The target is the chloroplast small ribosomal subunit protein bS20c from Ochrophyta.

Target sequence: MANNKSAVKRIKINERNRLVNRTYKGNVKSIIKVYLDNLKTYELSKTDENKNKVDESLKLAYSRIDKATKRNVFHKNKAARKKSQLANYLKMI

Starting minibinder sequence: SDIVSAVFAIIREYQDYTDRVERERERGDRREAFRRVRRFRRALRRAARRLRRRARRRRGGDSGEERRPIEVLEFLWDAVDDVVDDFERR

Predicted complex (target, then binder):
């Protein structure tokens, strides 16, 4: 019977961790979507205003990736790769 | 540019594939996750080859404007390999 109490605690901790991870990953996914939409708009119309939107969403994406890394949602190597990918998308246009 | 638009579409597919791989991994469905990674890797290789052939037909080869999108596809190829490595560590 003591094993059931420990197992229930482990299940609750694992569920909480899964929800936290999903929240941070969702936040990163959302800003990357915004960034890619801004990139597409900037590629079609290369104005200073559209470039500013690209730059601001890229900064936000870096910030959210760093935040997820501090919470151990992403490993450092994965975070660096995601940032490098985002920068390379901008260089392609 | 048709090549840049094609690469944007592939980047969107890459994001969708990472979402699906993570969901399948969370459900414990390793076989489906590995199948998805392999399928995407093959599609990415075919797309990069096709785009390189288009670039070569113009003006005798590699132009700066088309070289950058093809390099992005090569970075995505490396990123797919890292996803496989993450699975093998777990």
């Amino acid at each position: 019977m003591a094993n059931n109490k420990s197992a229930v605690k482990r299940i609750k901790i694992n569920e909480r961790n899964r929800l936290v991870n999903r929240t941070y990953k969702g936040n990163v996914k959302s800003i990357i979507k915004v960034y890619l939409d801004n990139l597409k708009t900037y590629e079609l119309s290369k104005t200073d205003e559209n470039k500013n939107k690209v730059d601001e969403s890229l900064k936000l994406a870096y910030s959210r990736i760093d935040k997820a890394t501090k919470r151990n949602v992403f490993h450092k190597n994965k975070a660096a790769r995601k940032k490098s990918q985002l920068a390379n998308y901008l260089k392609m246009i | 540019s048709d090549i840049v638009s094609a690469v944007f579409a592939i980047i969107r597919e890459y994001q969708d594939y990472t979402d699906r791989v993570e969901r399948e991994r969370e459900r414990g469905d390793r076989r489906e996750a590995f199948r998805r990674v392999r399928r995407f890797r093959r599609a990415l290789r075919r797309a990069a080859r096709r785009l390189r052939r288009r670039a070569r037909r113009r003006r005798g080869g590699d132009s700066g404007e088309e070289r950058r999108p093809i390099e992005v596809l090569e970075f995505l190829w490396d990123a797919v390999d890292d996803v496989v490595d993450d699975f093998e560590r777990r």

All structures and outcomes here are computed predictions, not laboratory measurements.

## Trial 1: Gln15

What does Q15R do in the binder's first helix?

It is predicted to impair binding severely. Gln15 only grazes target Ile32 and Leu36, and with arginine the binder cannot be placed reliably. A long, charged side chain may suit this nonpolar patch poorly. The starting design remains the parent sequence.

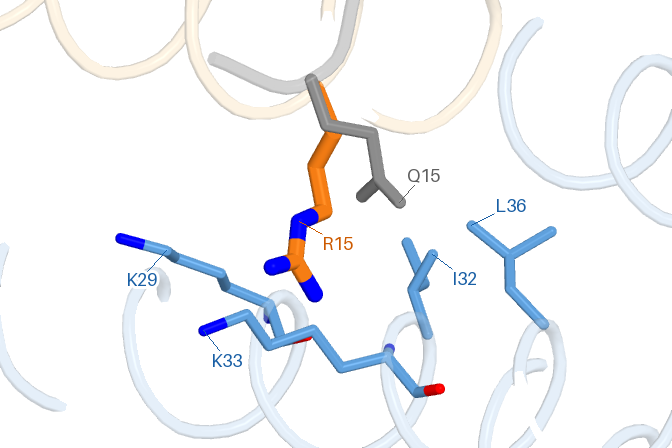
Q15R overlaid on the parent's pose near target Lys29, Ile32, Lys33 and Leu36, with the old side chain gray, the new one orange and target residues blue. Here and below, any dashes link polar atoms that lie close in one sampled model; the text follows the consensus of the predictions, so the two can differ.

## Trial 2: Phe8

How does F8L, earlier in that helix, fare?

Predicted binding is improved. Phe8 rests against target Leu39, Lys40, Met92 and Ile93, while leucine meets Leu39, Glu43 and Met92. The smaller hydrophobic side chain may fit between the target's helices more easily. F8L joins the parent sequence.

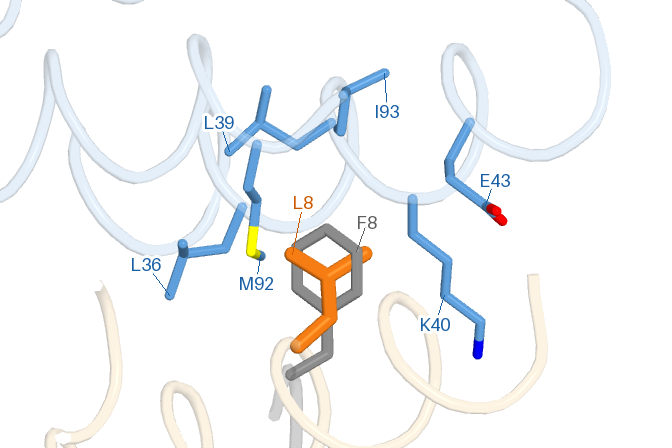
F8L among target Leu39, Lys40, Glu43, Met92 and Ile93.

## Trial 3: Thr18

What happens when T18D adds an acid to helix 1?

The variant is predicted to bind much more tightly. Thr18 has no consistent partner, whereas aspartate forms a salt bridge with target Lys82, the likely source of the gain. Binder Tyr14 also gains packing and a hydrogen bond with target Gln85, and binder Glu22 settles against target Lys25. T18D is carried forward.

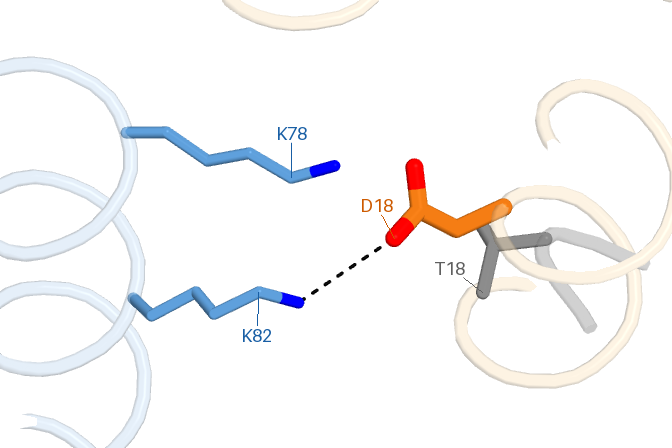
T18D beside target Lys78 and Lys82.

## Trial 4: Val4

What about V4K, near the start of helix 1?

It is expected to hurt binding badly and is dropped. Val4 touches target Glu43 and Met92. Lysine stays against Met92 and hydrogen-bonds to its backbone, but does not pair with Glu43. Farther along, binder Tyr14 loses target Gln85, and binder Asp19 loses its salt bridge to target Lys29.

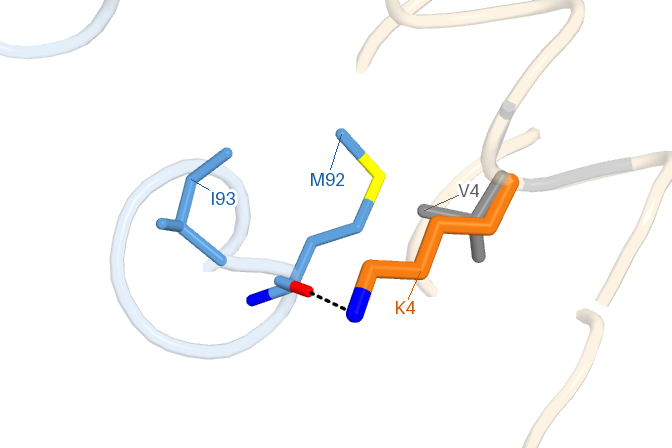
V4K near target Met92 and Ile93, with the parent overlaid on the new pose.

## Trial 5: Phe75

Does the hydroxyl added by F75Y in helix 3 matter?

Yes, predicted binding is reduced, so phenylalanine stays. The ring trades its contact with target Gln85 for one with Asn88. The hydroxyl finds no hydrogen bond on the target, so its polarity may go uncompensated.

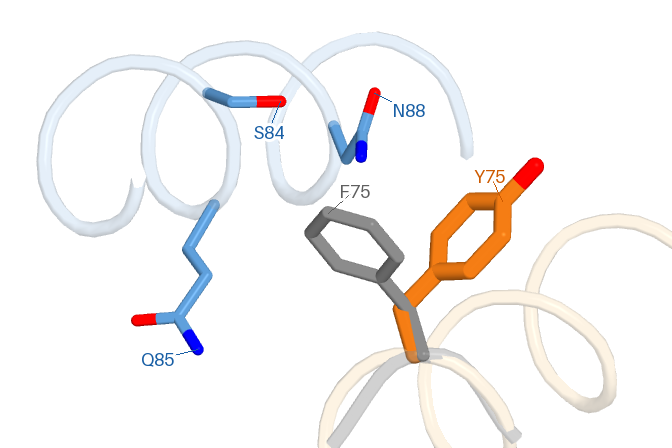
F75Y beside target Ser84, Gln85 and Asn88.

## Trial 6: Ala79

What follows from A79V, one turn farther along helix 3?

The mutation is predicted to impair binding greatly and is discarded. Ala79 brushes target Arg81 and Gln85, but valine holds no stable contact. Binder Arg12 loses its salt bridge to target Asp37, and binder Tyr14 leaves target Gln85. A branched side chain may be too bulky here.

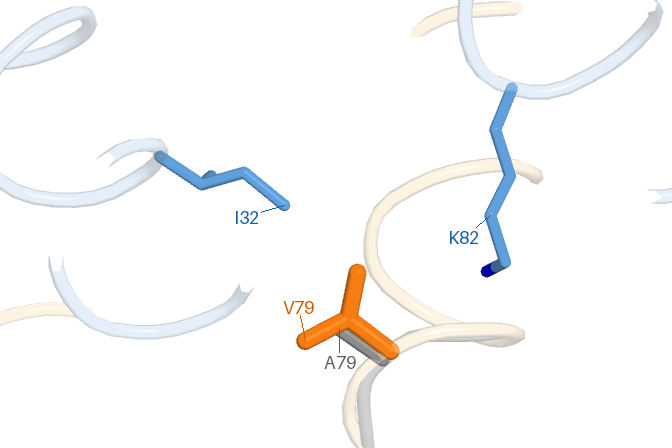
A79V with target Ile32 and Lys82, the parent overlaid on the new pose.

## Trial 7: Val4, Ser5, Val21 and Phe75

How does V4Y/S5A/V21I/F75G, spanning helices 1 and 3, compare with the parent sequence?

It is predicted to bind more weakly and is set aside. Tyr4 adds target Ile93 to valine's contacts, Ala5 loses serine's faint touch on target Glu43, and position 21 remains without a partner. Gly75 only skims target Arg81 and Gln85, where phenylalanine lay against Gln85. Binder Gln15 gains target Leu36, but binder Tyr14 loses target Gln85, and binder Glu22 no longer packs against target Lys25. No single mutation can be blamed.

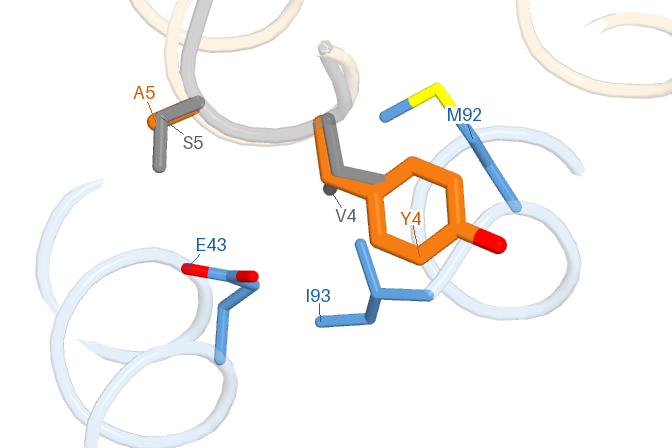
V4Y/S5A near target Glu43, Met92 and Ile93.

## Trial 8: Glu22

What is the effect of E22H in helix 1?

Predicted binding is sharply reduced, and glutamate is retained. Glu22 lies along target Lys25 and forms a salt bridge with it. Histidine makes no lasting contact, probably because it lacks the negative charge. Binder Tyr14 also parts from target Gln85.

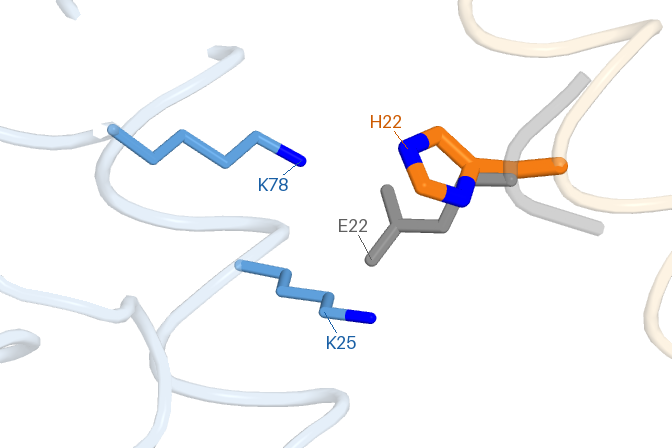
E22H beside target Lys25 and Lys78.

## Trial 9: Tyr14, Asp18, Pro69 and Val72

What does Y14H/D18Y/P69M/V72Y do across helices 1 and 3?

The combination is expected to hurt binding severely and is not kept. In the parent, Tyr14 hydrogen-bonds to target Gln85, Asp18 pairs with target Lys82, Pro69 touches target Met92, and Val72 nestles against target Asn88, Tyr89 and Met92. The variant has no dependable modelled arrangement, and the mutations' effects cannot be separated.

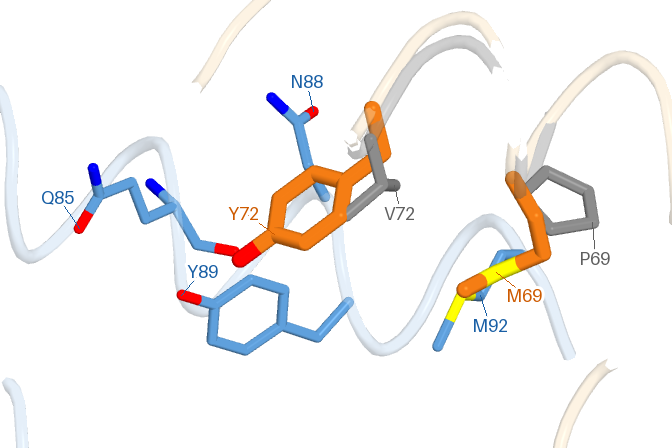
P69M/V72Y overlaid on the parent's pose near target Gln85, Asn88, Tyr89 and Met92.

## Trial 10: Tyr14

And Y14R, on its own in helix 1?

This variant is predicted to bind far more weakly, so tyrosine remains. Tyr14 both packs against and hydrogen-bonds to target Gln85, while the arginine variant's placement is uncertain. Losing the ring and adding positive charge near a basic target may both contribute.

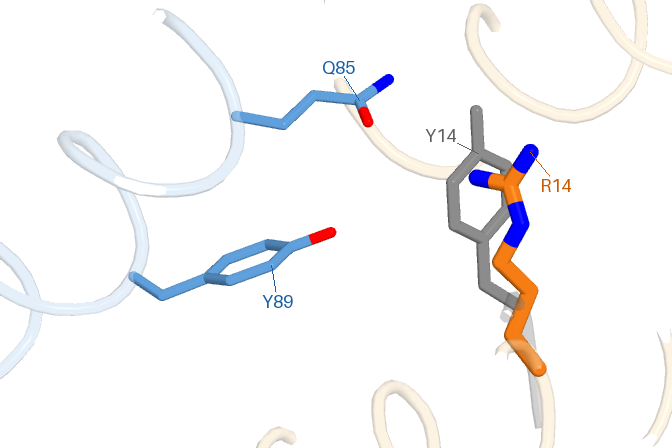
Y14R near target Gln85 and Tyr89.

## Trial 11: Val7

How does helix 1 take the longer side chain of V7M?

Predicted binding is greatly reduced, and the mutation is dropped. Val7 sits against target Met92, but methionine yields no trustworthy model of the complex. Space here may be limited.

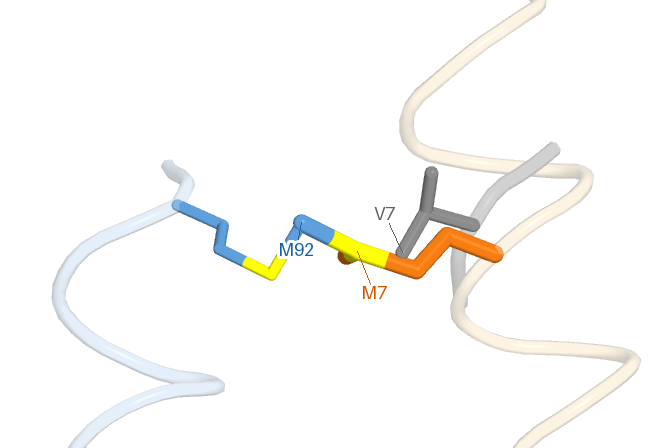
V7M beside target Met92.

## Trial 12: Glu26

What comes of reversing a charge late in helix 1 with E26R?

It is predicted to impair binding strongly, so Glu26 stays. Glutamate forms a salt bridge with target Lys25, whereas arginine finds no regular partner and may be repelled by this basic patch. Binder Asp18 and Tyr14 also lose target Lys82 and Gln85, respectively.

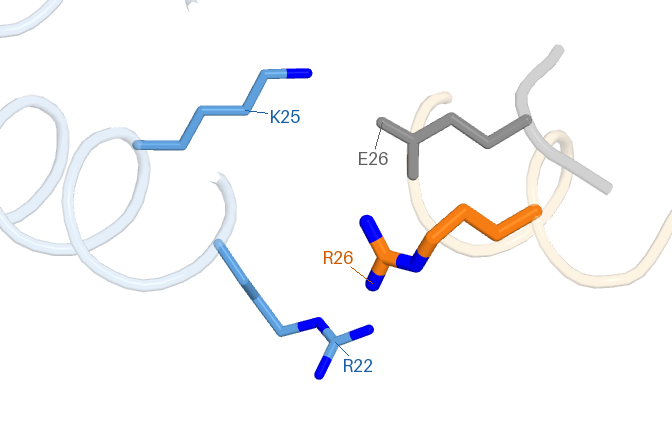
E26R near target Arg22 and Lys25.

## Trial 13: Val7

What does the conservative mutation V7L do in helix 1?

It is expected to hurt binding greatly and is discarded. Leucine touches target Met92 just as valine does. Binder Glu22 loses its packing against target Lys25, while binder Arg23 moves away from the like charge of target Lys29. These contacts do not readily explain so large an effect, though extra bulk may play a part.

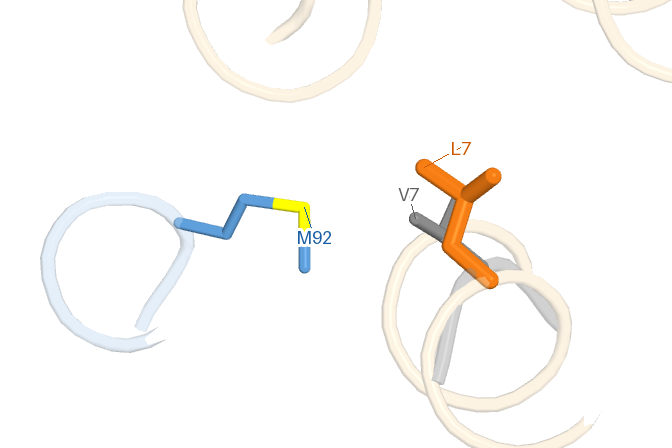
V7L beside target Met92.

## Trial 14: Leu8

What if L8Y puts a ring back at this helix 1 position?

Predicted binding is much reduced, and leucine is kept. Leu8 contacts target Leu39, Glu43 and Met92. With tyrosine, the binder shifts on the target and position 8 has no persistent contact. Together with F8L, this suggests that aromatic rings fit here less well than leucine.

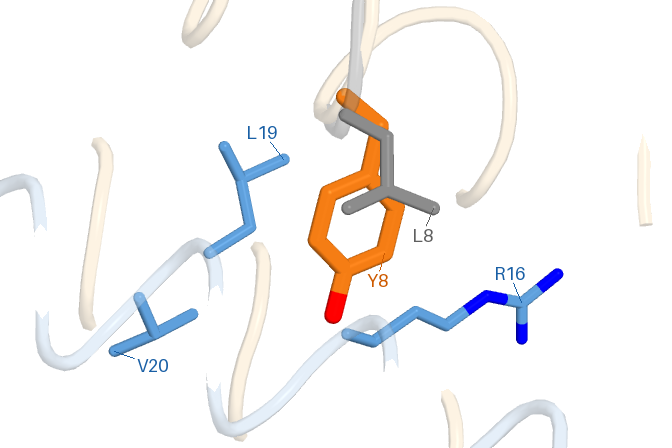
L8Y with target Arg16, Leu19 and Val20, the parent overlaid on the new pose.

## Trial 15: Arg12, Gln15, Glu22 and Asp82

How does R12Y/Q15H/E22D/D82E, in helices 1 and 3, fare?

It is predicted to improve binding and becomes the parent sequence. Tyr12 replaces arginine's salt bridge to target Asp37 with a hydrogen bond, bonds to the backbone of target Leu36 and Asp37, and leans on Leu36. His15 keeps glutamine's contact with target Ile32 and adds packing and a hydrogen bond with target Tyr89. Asp22 preserves the pairing with target Lys25. Glu82 reaches target Arg81 for a salt bridge that the shorter aspartate lacks in the preceding parent. Any of these mutations may contribute.

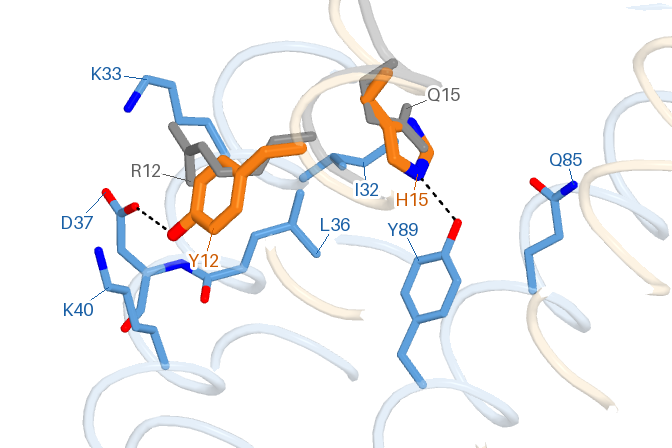
R12Y/Q15H among target Ile32, Leu36, Asp37 and Tyr89.

## Trial 16: Val4

What does the large ring of V4W do at the start of helix 1?

The variant is predicted to bind more weakly, so valine stays. Tryptophan keeps target Glu43 and Met92 and adds Leu39, Lys40 and Ile93. However, binder Val7 and Leu8 lose target Met92, and Leu8 also loses target Glu43. Despite gains elsewhere, such as binder Asp22 pairing with target Lys78, the ring seems to displace useful neighbours.

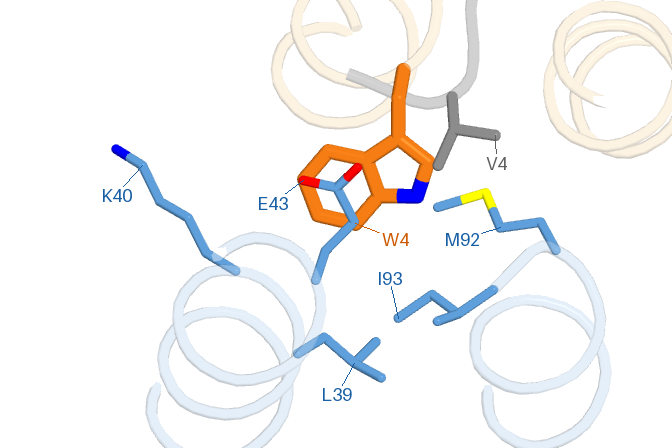
V4W among target Leu39, Lys40, Glu43, Met92 and Ile93.

## Trial 17: Val7

What happens when V7A shortens this helix 1 side chain?

Predicted binding is essentially unchanged, and the parent sequence keeps valine. Alanine still reaches target Met92, which binder Ile11 now touches too. Position 7 appears to tolerate shrinking much better than growing.

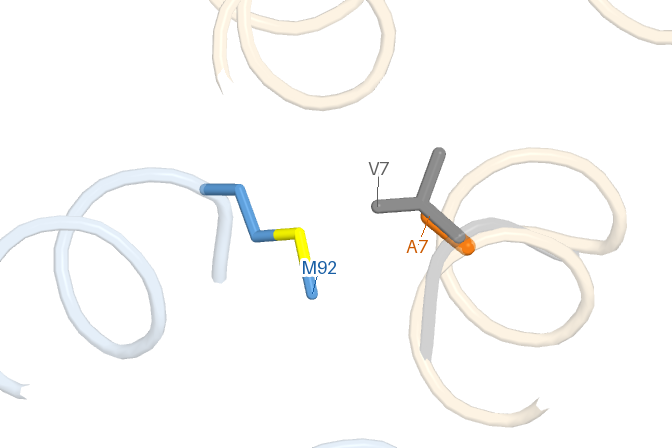
V7A beside target Met92.

## The resulting design

Which design comes out best?

It carries F8L/R12Y/Q15H/T18D/E22D/D82E and is predicted to bind far more tightly than the starting design, with a confidently modelled interface.

Final sequence: SDIVSAVLAIIYEYHDYDDRVDRERERGDRREAFRRVRRFRRALRRAARRLRRRARRRRGGDSGEERRPIEVLEFLWDAVDEVVDDFERR

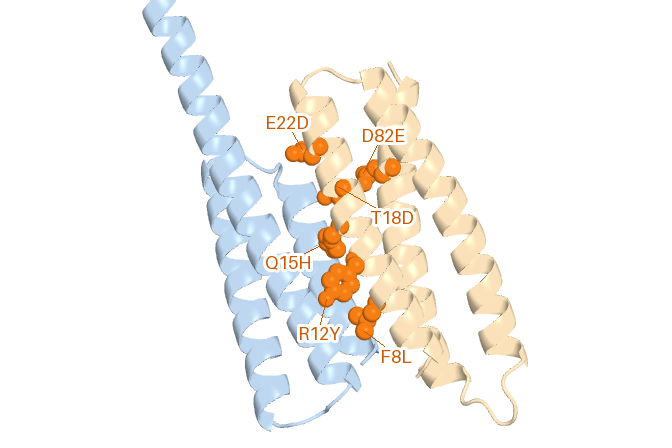
The whole final complex, with the target pale blue, the binder pale orange and side chains that differ from the start as orange spheres.

## Design lessons

What does this target want from a binder?

The predictions favor compact nonpolar side chains at binder positions 4, 7 and 8, around target Met92: valine at 4, valine or alanine at 7, and leucine at 8. Binder Ile11, Pro69, Val72 and Leu76 extend this surface over target Leu36, Tyr89 and Met92, though none is tested alone.

They also favor acids facing the target's basic residues. Binder Asp18, Asp19, Asp22, Glu26 and Glu82 pair with target Lys82, Lys29, Lys25, Arg22 and Arg81, respectively, and single mutations support the acids at 18, 22 and 26. Binder Tyr12 and His15 combine packing with hydrogen bonds, but are favored only as part of a group.

Finally, the predictions favor keeping binder Tyr14, Phe75 and Ala79, and avoiding extra bulk at positions 4, 7, 8 and 79 and positive charge at 4, 14, 15 and 26.